# Supplementary Note: Sequence edits and the modelled interface of a nanobody against a PD-(D/E)XK nuclease family transposase

## Target, site and starting design

The target was a PD-(D/E)XK nuclease family transposase from Sphingobacteriaceae, and the sequence used may be only one domain of it. The family takes its name from a catalytic motif shared by many nucleases. Structures and outcomes alike were computed, not measured, so the effects described here may differ from what experiments would show.

Target sequence: MSYISSLEQKRVYNATIAYAEKEGMEKGRLEERAKAEAEKLAEKLKSALEFKKIVVAVEDIAKALRLTVEQVEELT

The binder was a nanobody, numbered sequentially along the chain shown rather than by an antibody scheme.

Starting nanobody: QVQLQESGGGLVQAGSSLRLACAATGSIVKINGVGWYRQAPGKQRGMVAIITSGGTTLYADSVKGRFTISRDNAKNTVYLQMNSLKPEDTATYYCHASVRESPSPSGGYTHYWGQGTQVTVSS

Here is the predicted structure of the unmutated complex.
Amino acid sequence: MSYISSLEQKRVYNATIAYAEKEGMEKGRLEERAKAEAEKLAEKLKSALEFKKIVVAVEDIAKALRLTVEQVEELT
Amino acid sequence: QVQLQESGGGLVQAGSSLRLACAATGSIVKINGVGWYRQAPGKQRGMVAIITSGGTTLYADSVKGRFTISRDNAKNTVYLQMNSLKPEDTATYYCHASVRESPSPSGGYTHYWGQGTQVTVSS
């Protein structure tokens, strides 16, 4: 037999919903951040390829764009 | 052929500003990248800043935030605005151009260098 009042049941339900909403909002923030970082990297790689094509030294490109030498060398 | 003429170097105190100019003349060829390199005594020539024909810029970490490369297409001239100069910026500054001289898409690039202009920054 349960001794939990209808008010206490409502409070537990509301806390459960608030917790789930908070986790959903946090997941959405992490996904937006990951998307923004991926877009930033894509722009860097596009710029790096442009400089590589005009034969700027790979080390100079990598340092300036905060990429690894390997990342720049693999661009095509 | 492309000819590059640097100007604007000099002797200044630390914290001062200078503006270098690189004027390109000669045969009509699209310049794909123009930039500045510098060499101090006992050091290798290092990249300072580059601007492409599309306006994309690249800077060495040591000058980022202090130097700005820009382009005046009407004058066929590239500028390097050097602010907050430090003694370690003392060097000969060379203009460099990367030029596609072949009409073929697979053609290579030719590199042209100016004669250099001295920048000396005293404490």
């Amino acid at each position: 037999m349960s001794y939990i009042s209808s008010l206490e049941q409502k409070r537990v339900y509301n806390a459960t919903i608030a917790y789930a909403e908070k986790e959903g909002m946090e997941k959405g923030r992490l996904e937006e951040r990951a998307k923004a970082e991926a877009e930033k990297l894509a722009e860097k790689l596009k710029s790096a390829l442009e400089f590589k094509k005009i034969v700027v030294a790979v080390e100079d490109i990598a340092k300036a764009l905060r990429l690894t030498v390997e990342q720049v060398e693999e661009l095509t | 052929q492309v000819q590059l003429q640097e100007s604007g170097g000099g002797l200044v105190q630390a914290g001062s500003s200078l503006r270098l100019a690189c004027a390109a003349t000669g045969s009509i060829v699209k310049i794909n990248g123009v930039g500045w390199y510098r060499q101090a005594p006992g050091k290798q020539r290092g990249m300072v800043a580059i601007i492409t024909s599309g306006g994309t810029t690249l800077y060495a970490d040591s000058v980022k935030g202090r130097f700005t490369i820009s382009r005046d297409n009407a004058k066929n001239t590239v500028y390097l605005q050097m602010n907050s100069l430090k003694p370690e910026d003392t060097a000969t500054y060379y203009c460099h151009a990367s030029v596609r001289e072949s009409p073929s898409p697979s053609g290579g690039y030719t590199h042209y260098w100016g004669q250099g202009t001295q920048v000396t920054v005293s404490s």

The site comprised a helical stretch of the target with S47, E50, F51, K53 and I54, a loop with V55 and V56, and a second helical stretch with D60, I61, K63, A64 and L65, followed by R66. It was largely greasy, with charged residues around it.

In the starting model, CDR2 of the nanobody covered much of this surface. Its I50 rested against target F51 and V56, and its L58 lay among target F51, I61, A64 and L65. Binder T52 and T56 each hydrogen-bonded to target E50 and also touched F51. In CDR3, S98 hydrogen-bonded to the backbone of target I54, while Y109 lay against K53 and I54. Two framework residues contributed: M47 met target D60, and K64 hydrogen-bonded to the backbone of target A64.

## G33E

The first edit replaced G33, a CDR1 glycine at the margin of contact with target I54, with glutamate. The variant was predicted to bind much more weakly, and the best design so far stayed as it was. The model gave no dependable placement for E33, so its contacts cannot be read. A likely reason is that a charged side chain was poorly suited to a spot beside greasy I54.

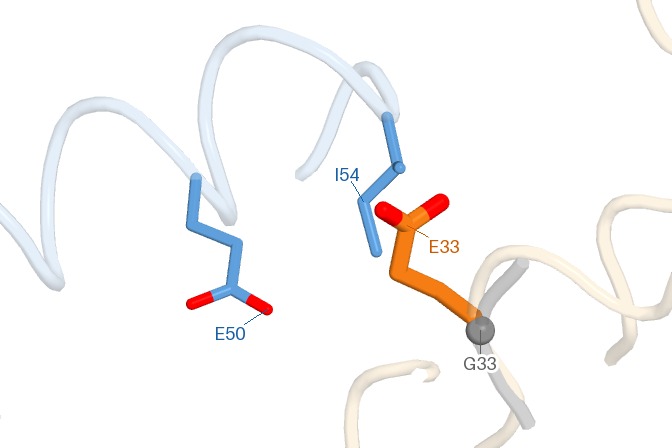
G33E near target E50 and I54, with the old side chain in gray, the new one in orange and the target's residues in blue. Only one of the repeated predictions is pictured each time, with dashes for its possible hydrogen bonds; the description keeps to bonds found in a majority of the models.

## T52G + L58F

Two CDR2 edits came together. T52 hydrogen-bonded to target E50 and touched F51; L58 sat among F51, I61, A64 and L65. Glycine replaced the first and phenylalanine the second. The modelled interaction became much weaker, and neither edit was kept. The binding arrangement was too uncertain to show what either new residue did. The pair alone cannot say which edit was responsible.

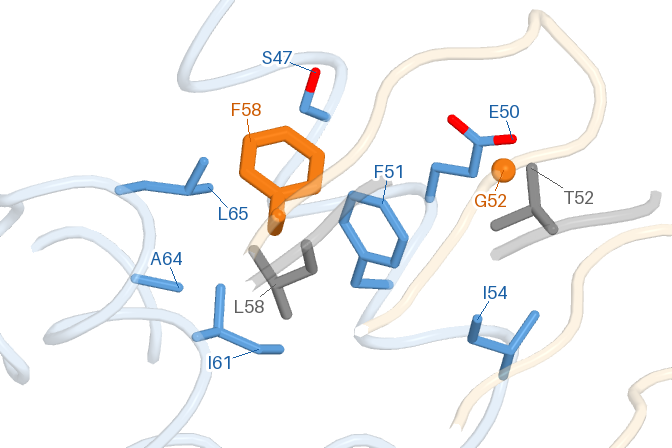
T52G + L58F, with target S47, E50, F51, I54, I61, A64 and L65 drawn.

## Y59S

Y59, the CDR2 neighbor of L58, made only slight contact with target A64. Here it became serine, trading a large aromatic side chain for a small polar one. The prediction was about level with the best design so far, which was retained. S59 still just reached A64. The old ring probably contributed little to the interface, so there was little to lose.

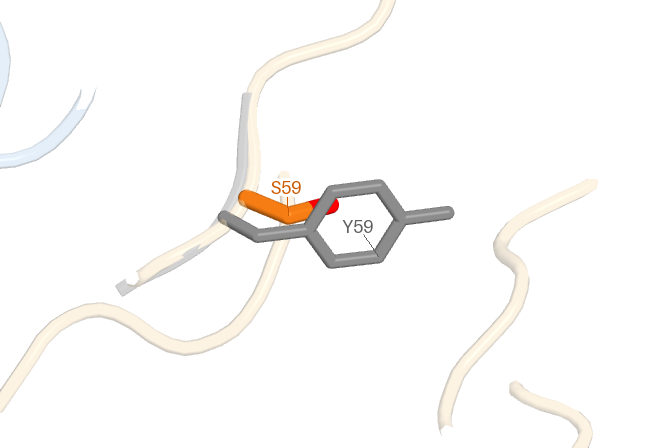
Y59S, where no target residue is close enough to be drawn.

## Y109I

In CDR3, Y109 lay against target K53 and I54. The edit put isoleucine there, removing the aromatic ring and its hydroxyl. This variant came out ahead in the prediction and became the best design so far. I109 sat against target I54 and V55, giving up the contact with K53, while binder R100 gained a hydrogen bond to the backbone of K53. An aliphatic side chain probably suited the aliphatic pair I54 and V55.

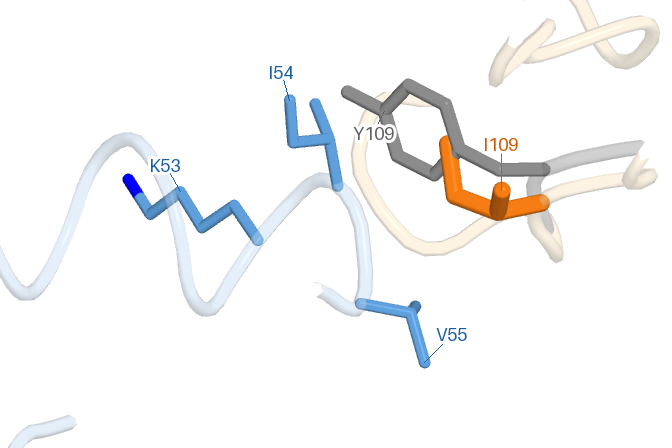
Y109I, with target K53, I54 and V55 drawn.

## L58F alone

With I109 now in place, L58F was made without any partner. Leucine 58 still lay among target F51, I61, A64 and L65. The variant was predicted to bind much more weakly and was set aside. This isolated the edit: on this background, phenylalanine at 58 was enough to cause a large predicted loss. No trustworthy pose emerged for F58. Its larger, rigid ring may not have fitted where leucine did.

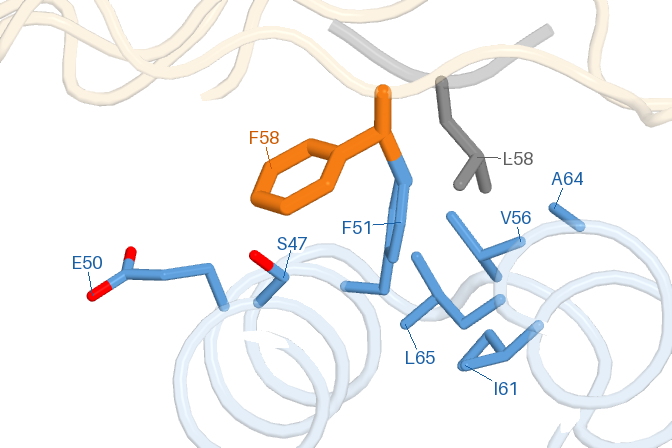
L58F, with target S47, E50, F51, V56, I61, A64 and L65 drawn.

## I50K

I50, at the start of CDR2, rested against target F51 and V56. Lysine replaced it, exchanging a greasy side chain for a long, positively charged one. The modelled interaction weakened greatly, so I50 remained. The position of K50 against the target could not be assigned with confidence. Burying a charge against F51 and V56 was probably unfavorable.

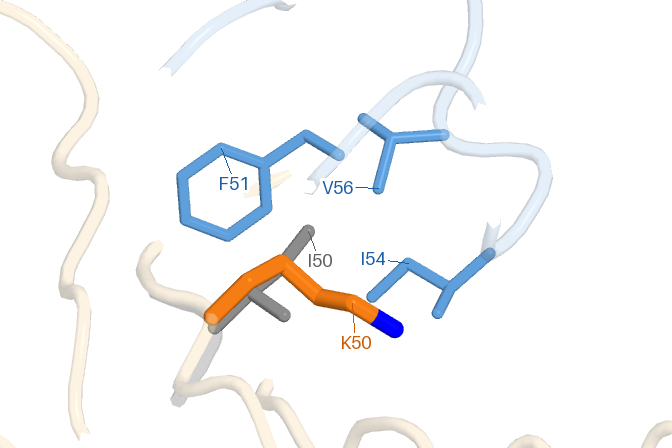
I50K, with target F51, I54 and V56 drawn.

## G33Y

G33 again made only marginal contact with target I54. This time the glycine became tyrosine, which is large and aromatic. The variant came out behind in the prediction, by a plain rather than a large margin, and was not carried forward.

Y33 did find partners, lying against target I54 and V56, and binder Y37 gained a hydrogen bond to D60. Binder K64 also moved out of the neighborhood of like-charged target R66. But T52 shifted toward I54 and lost both its hydrogen bond to E50 and its packing there. The added bulk probably disturbed the neighboring CDR2 contacts, at a cost greater than the gains.

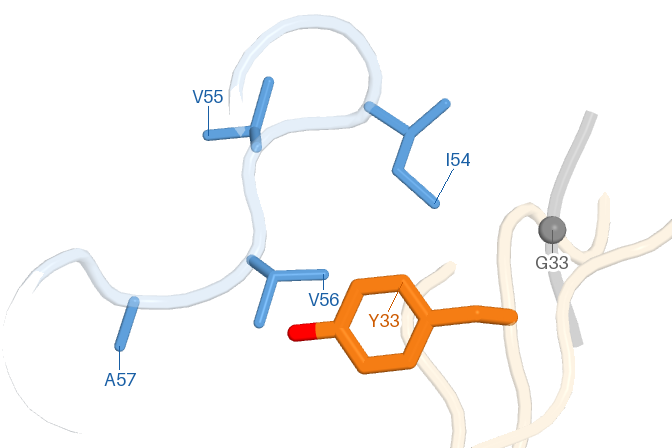
G33Y, with target I54, V55, V56 and A57 drawn.

## L58T + I109F

One edit turned L58, still surrounded by target F51, I61, A64 and L65, into threonine. The other turned I109, which lay against I54 and V55, into phenylalanine. Together they were predicted to bind much worse, and both were dropped. Neither new side chain could be placed reliably. Threonine is shorter and more polar than leucine, which may have suited the greasy surroundings of 58 poorly, but the shares of the two edits remain unknown.

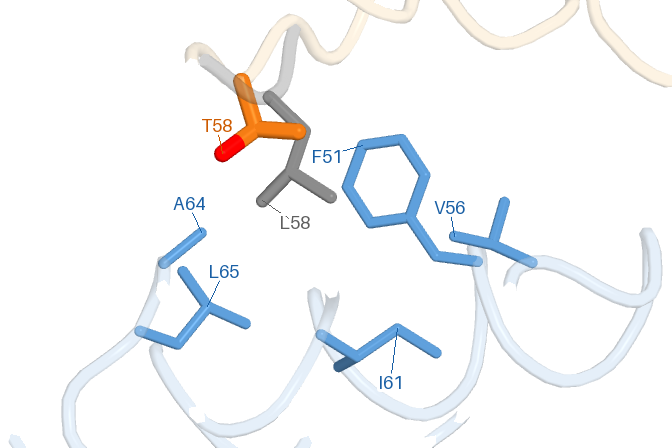
L58T, laid onto the earlier design's pose, with target F51, V56, I61, A64 and L65 drawn.

## H111L

H111, near the end of CDR3, lay against target V55. Leucine took its place, making the position fully hydrophobic. The modelled interaction got stronger, and L111 joined I109 in the best design so far. Yet the listed contacts thinned: L111 only skimmed I54 and V55, R100 lost its hydrogen bond to the backbone of K53, and I109 drew back from I54. The contacts therefore do not explain the gain.

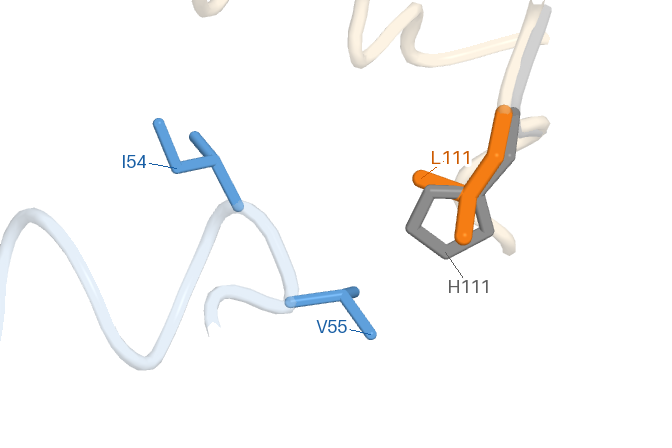
H111L, with target I54 and V55 drawn.

## G33R + L58F

This variant placed arginine at G33, beside target I54, and phenylalanine at L58, among target F51, I61, A64 and L65. It fell far behind in the prediction, leaving the best design so far unchanged. The model could not settle how either new residue met the target. L58F had already brought a large predicted loss by itself, so this result says little about G33R.

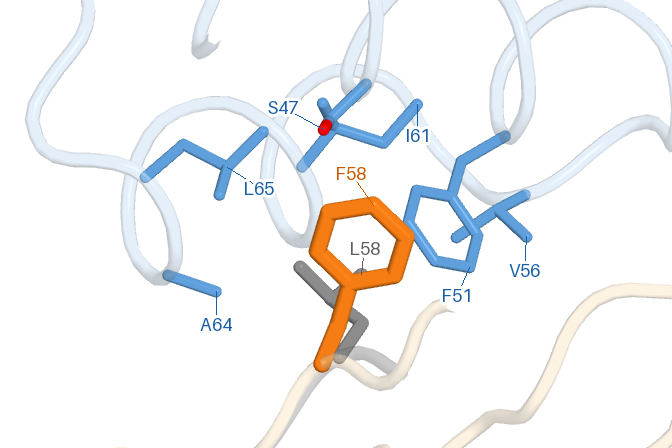
L58F from the G33R + L58F variant, laid onto the earlier design's pose, with target S47, F51, V56, I61, A64 and L65 drawn.

## G54A + T57M

Two further CDR2 positions changed together. G54 had no steady contact with the target, and T57 only brushed F51. They became alanine and methionine. The predicted binding was essentially unchanged, and the original residues were kept. A54 came just within reach of target E50, while M57 touched F51 as lightly as T57 had. Both positions probably sat too far out for these edits to matter much.

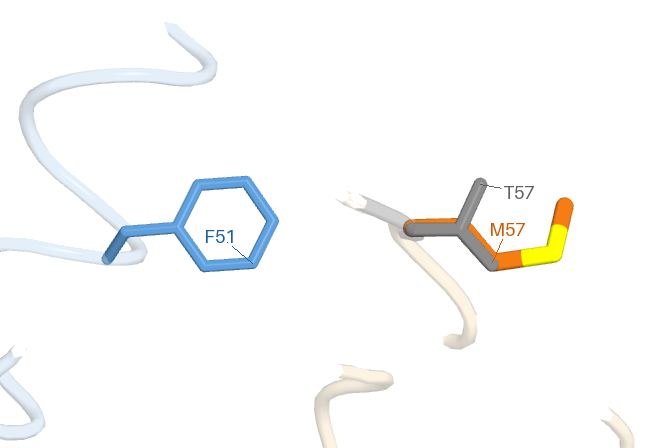
T57M from the G54A + T57M variant, with target F51 drawn.

## T52W

T52 hydrogen-bonded to target E50 and lay against both E50 and F51. The edit replaced this small, polar residue with tryptophan. The variant was predicted to bind far more weakly, and T52 stayed. W52 had no contact pattern that could be relied on. The likely problem was size: a bulky aromatic group in a space that held a small side chain.

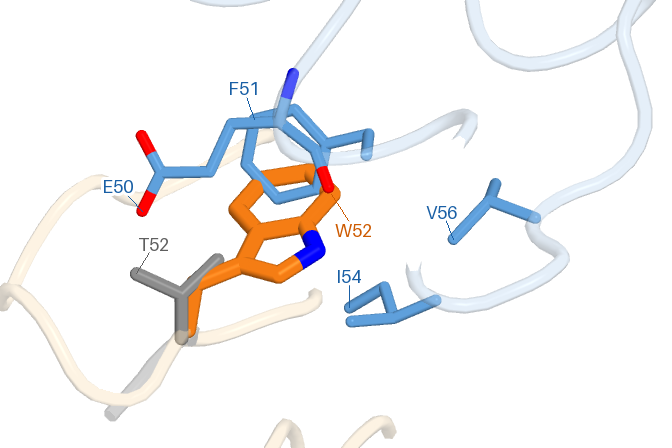
T52W, laid onto the earlier design's pose, with target E50, F51, I54 and V56 drawn.

## I50L + L111A

I50, against target F51 and V56, became leucine, while L111, at the edge of I54 and V55, became alanine. The pair landed about level with the best design so far and was not adopted. L50 kept the contacts with F51 and V56; A111 had no steady contact. Elsewhere, T56 reached S47 and I109 returned to I54, but T52 no longer packed against E50. Leucine probably served at 50 because it is also greasy and similar in size, though the joint test could hide opposing effects.

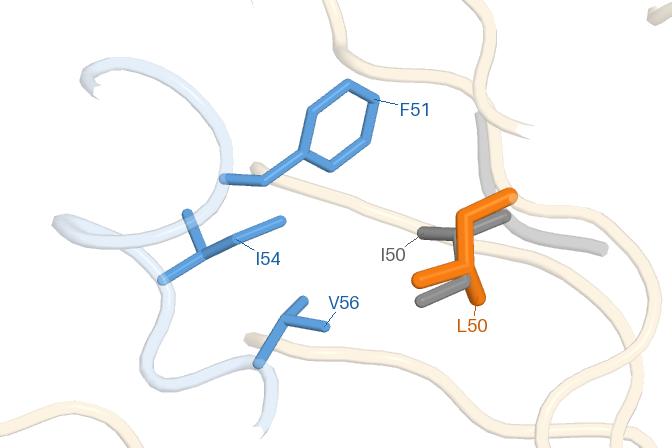
I50L from the I50L + L111A variant, with target F51, I54 and V56 drawn.

## T52F

Phenylalanine was then placed at T52, where threonine hydrogen-bonded to target E50 and touched F51. Predicted binding dropped sharply, and the edit was discarded. Once more, no contacts could be assigned with confidence. Phenylalanine is much larger than threonine and cannot make a side-chain hydrogen bond to E50, which together offer a plausible reason.

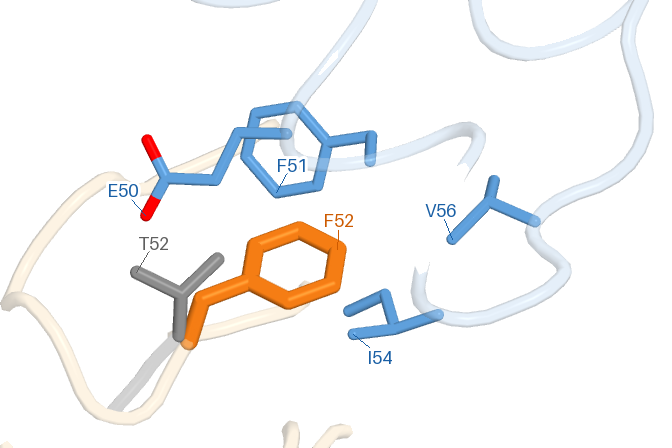
T52F, laid onto the earlier design's pose, with target E50, F51, I54 and V56 drawn.

## L58R

L58, in its setting of target F51, I61, A64 and L65, was changed to arginine. The variant came out far behind in the prediction, so leucine was retained. The model offered no reliable arrangement for R58. A long, charged side chain was probably a poor match for this hydrophobic patch.

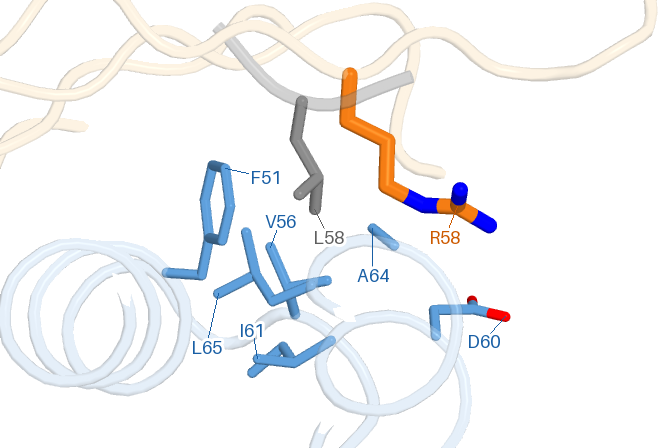
L58R, with target F51, V56, D60, I61, A64 and L65 drawn.

## N32K + V34M

Two CDR1 edits were made together. N32 made slight contact with target I54, and V34 had no steady contact. Lysine and methionine replaced them. The variant was predicted to bind more tightly, and both edits entered the best design so far. K32 remained at the fringe of I54 and M34 still had no steady contact, but I109 settled against I54 again. The direct contacts hardly explain the gain, and the edits were not separated.

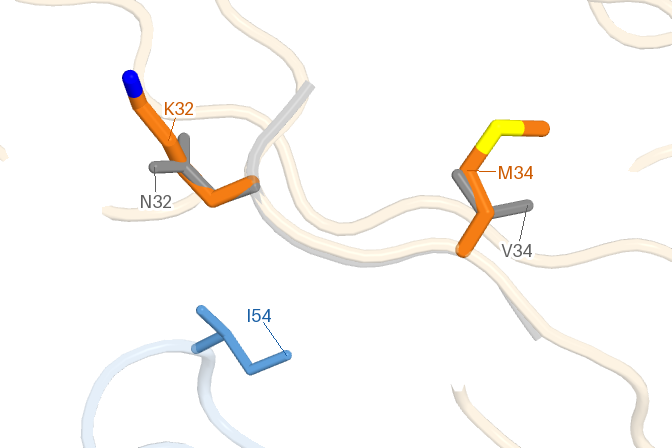
N32K + V34M, with target I54 drawn.

## T56Q + I109E

T56 hydrogen-bonded to target E50 and lay against E50 and F51; I109 sat against I54 and V55. Glutamine and glutamate replaced them. The modelled interaction became much weaker, and neither edit was kept. Q56 hydrogen-bonded to target S47 instead of E50 and kept touching F51. E109 was left with only slight contact to K53, and S98 lost its hydrogen bond to the backbone of I54. Glutamate's charge probably suited I54 and V55 badly, but the effect of each edit was not isolated.

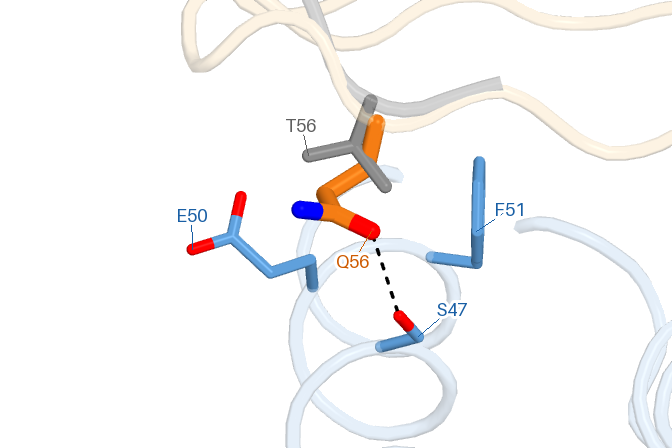
T56Q from the T56Q + I109E variant, with target S47, E50 and F51 drawn.

## G33Y on the updated background

The same tyrosine edit was made at G33, still on the margin of target I54, now with L111, K32 and M34 present. The variant was predicted to bind much more weakly, and glycine stayed. No pose was secure enough to assign contacts to Y33. Bulk at this position is again a plausible cause, although the contacts cannot show why the loss was larger than before.

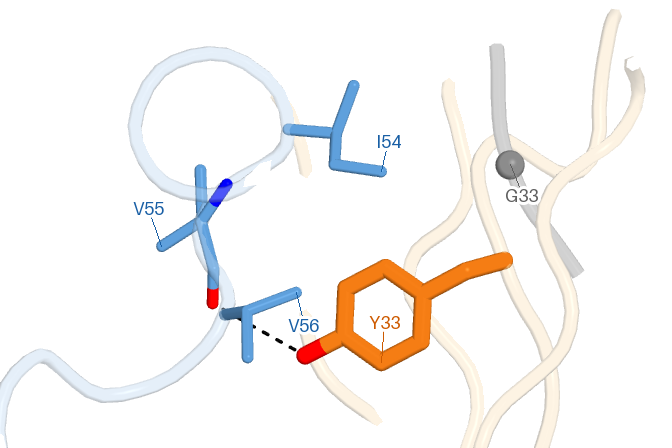
G33Y on the updated background, with target I54, V55 and V56 drawn.

## K32N + T52A

One edit restored asparagine at 32, where lysine had only grazed target I54. The other replaced T52, which hydrogen-bonded to E50 and touched F51, with alanine. The variant was predicted to bind worse, by a plain margin, and was not carried forward. N32 lay more fully against I54, and A52 still touched E50 and F51 but without the hydrogen bond. T56 lost its packing on E50, and I109 its packing on I54. Losing the hydroxyl at 52 may have contributed, but restoring N32 may have as well.

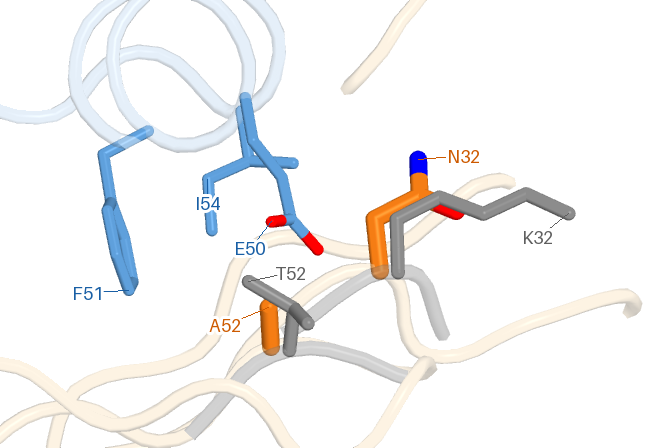
K32N + T52A, with target E50, F51 and I54 drawn.

## The final design

The best design overall carried N32K, V34M, Y109I and H111L.

Final nanobody: QVQLQESGGGLVQAGSSLRLACAATGSIVKIKGMGWYRQAPGKQRGMVAIITSGGTTLYADSVKGRFTISRDNAKNTVYLQMNSLKPEDTATYYCHASVRESPSPSGGITLYWGQGTQVTVSS

It was predicted to bind much more tightly than the starting design, with moderate confidence in the modelled interface. The CDR2 core of I50, T52, T56 and L58 was preserved. I109 lay against target I54 and V55, S98 kept its hydrogen bond to the backbone of I54, and binder D61 formed a salt bridge with target R66.

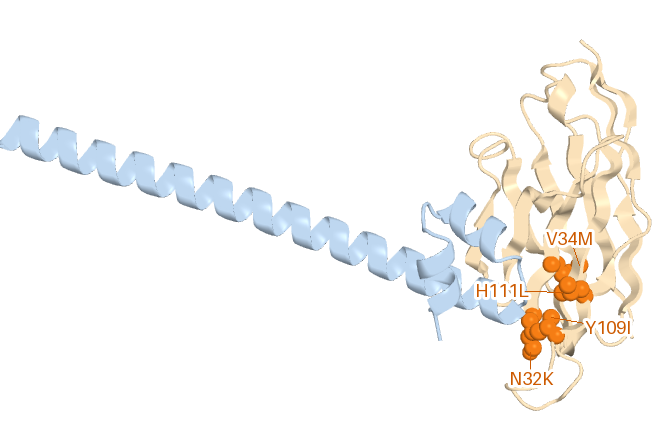
The whole final complex, with the target in pale blue, the binder in pale orange and the side chains that differ from the start as orange spheres.

## What this target wants from a binder

The predictions favor a greasy CDR2 core against target F51 and the hydrophobic residues around it. Position 58 was the most exacting: leucine was kept throughout, while phenylalanine and arginine each brought a large predicted loss alone, and threonine did so alongside another edit. Position 50 also favored an aliphatic residue. Isoleucine worked, leucine appeared tolerable in a paired test, and lysine was strongly disfavored.

Beside this core, the predictions favor a small residue at 52 that can hydrogen-bond to target E50. Threonine filled that role, whereas tryptophan and phenylalanine were much worse. Alanine and glycine were tested only with other edits, so their own costs are uncertain. T56 also engaged E50, but its importance was never isolated.

In CDR3, isoleucine at 109 was favored over tyrosine against target I54 and V55. Phenylalanine and glutamate there appeared only in poorly ranked pairs. Leucine at 111 improved on histidine, though its light contacts do not say why, and alanine was tolerated in a pair.

In CDR1, glycine at 33 is best left alone: glutamate and tyrosine were both unfavorable, and arginine was tested only with a damaging partner. Lysine at 32 and methionine at 34 helped as a pair, for reasons the contacts leave open. Positions 54, 57 and 59 looked more permissive to the edits tried. Above all, the predictions advise against placing charge or extra bulk in the CDR2 core that covers F51.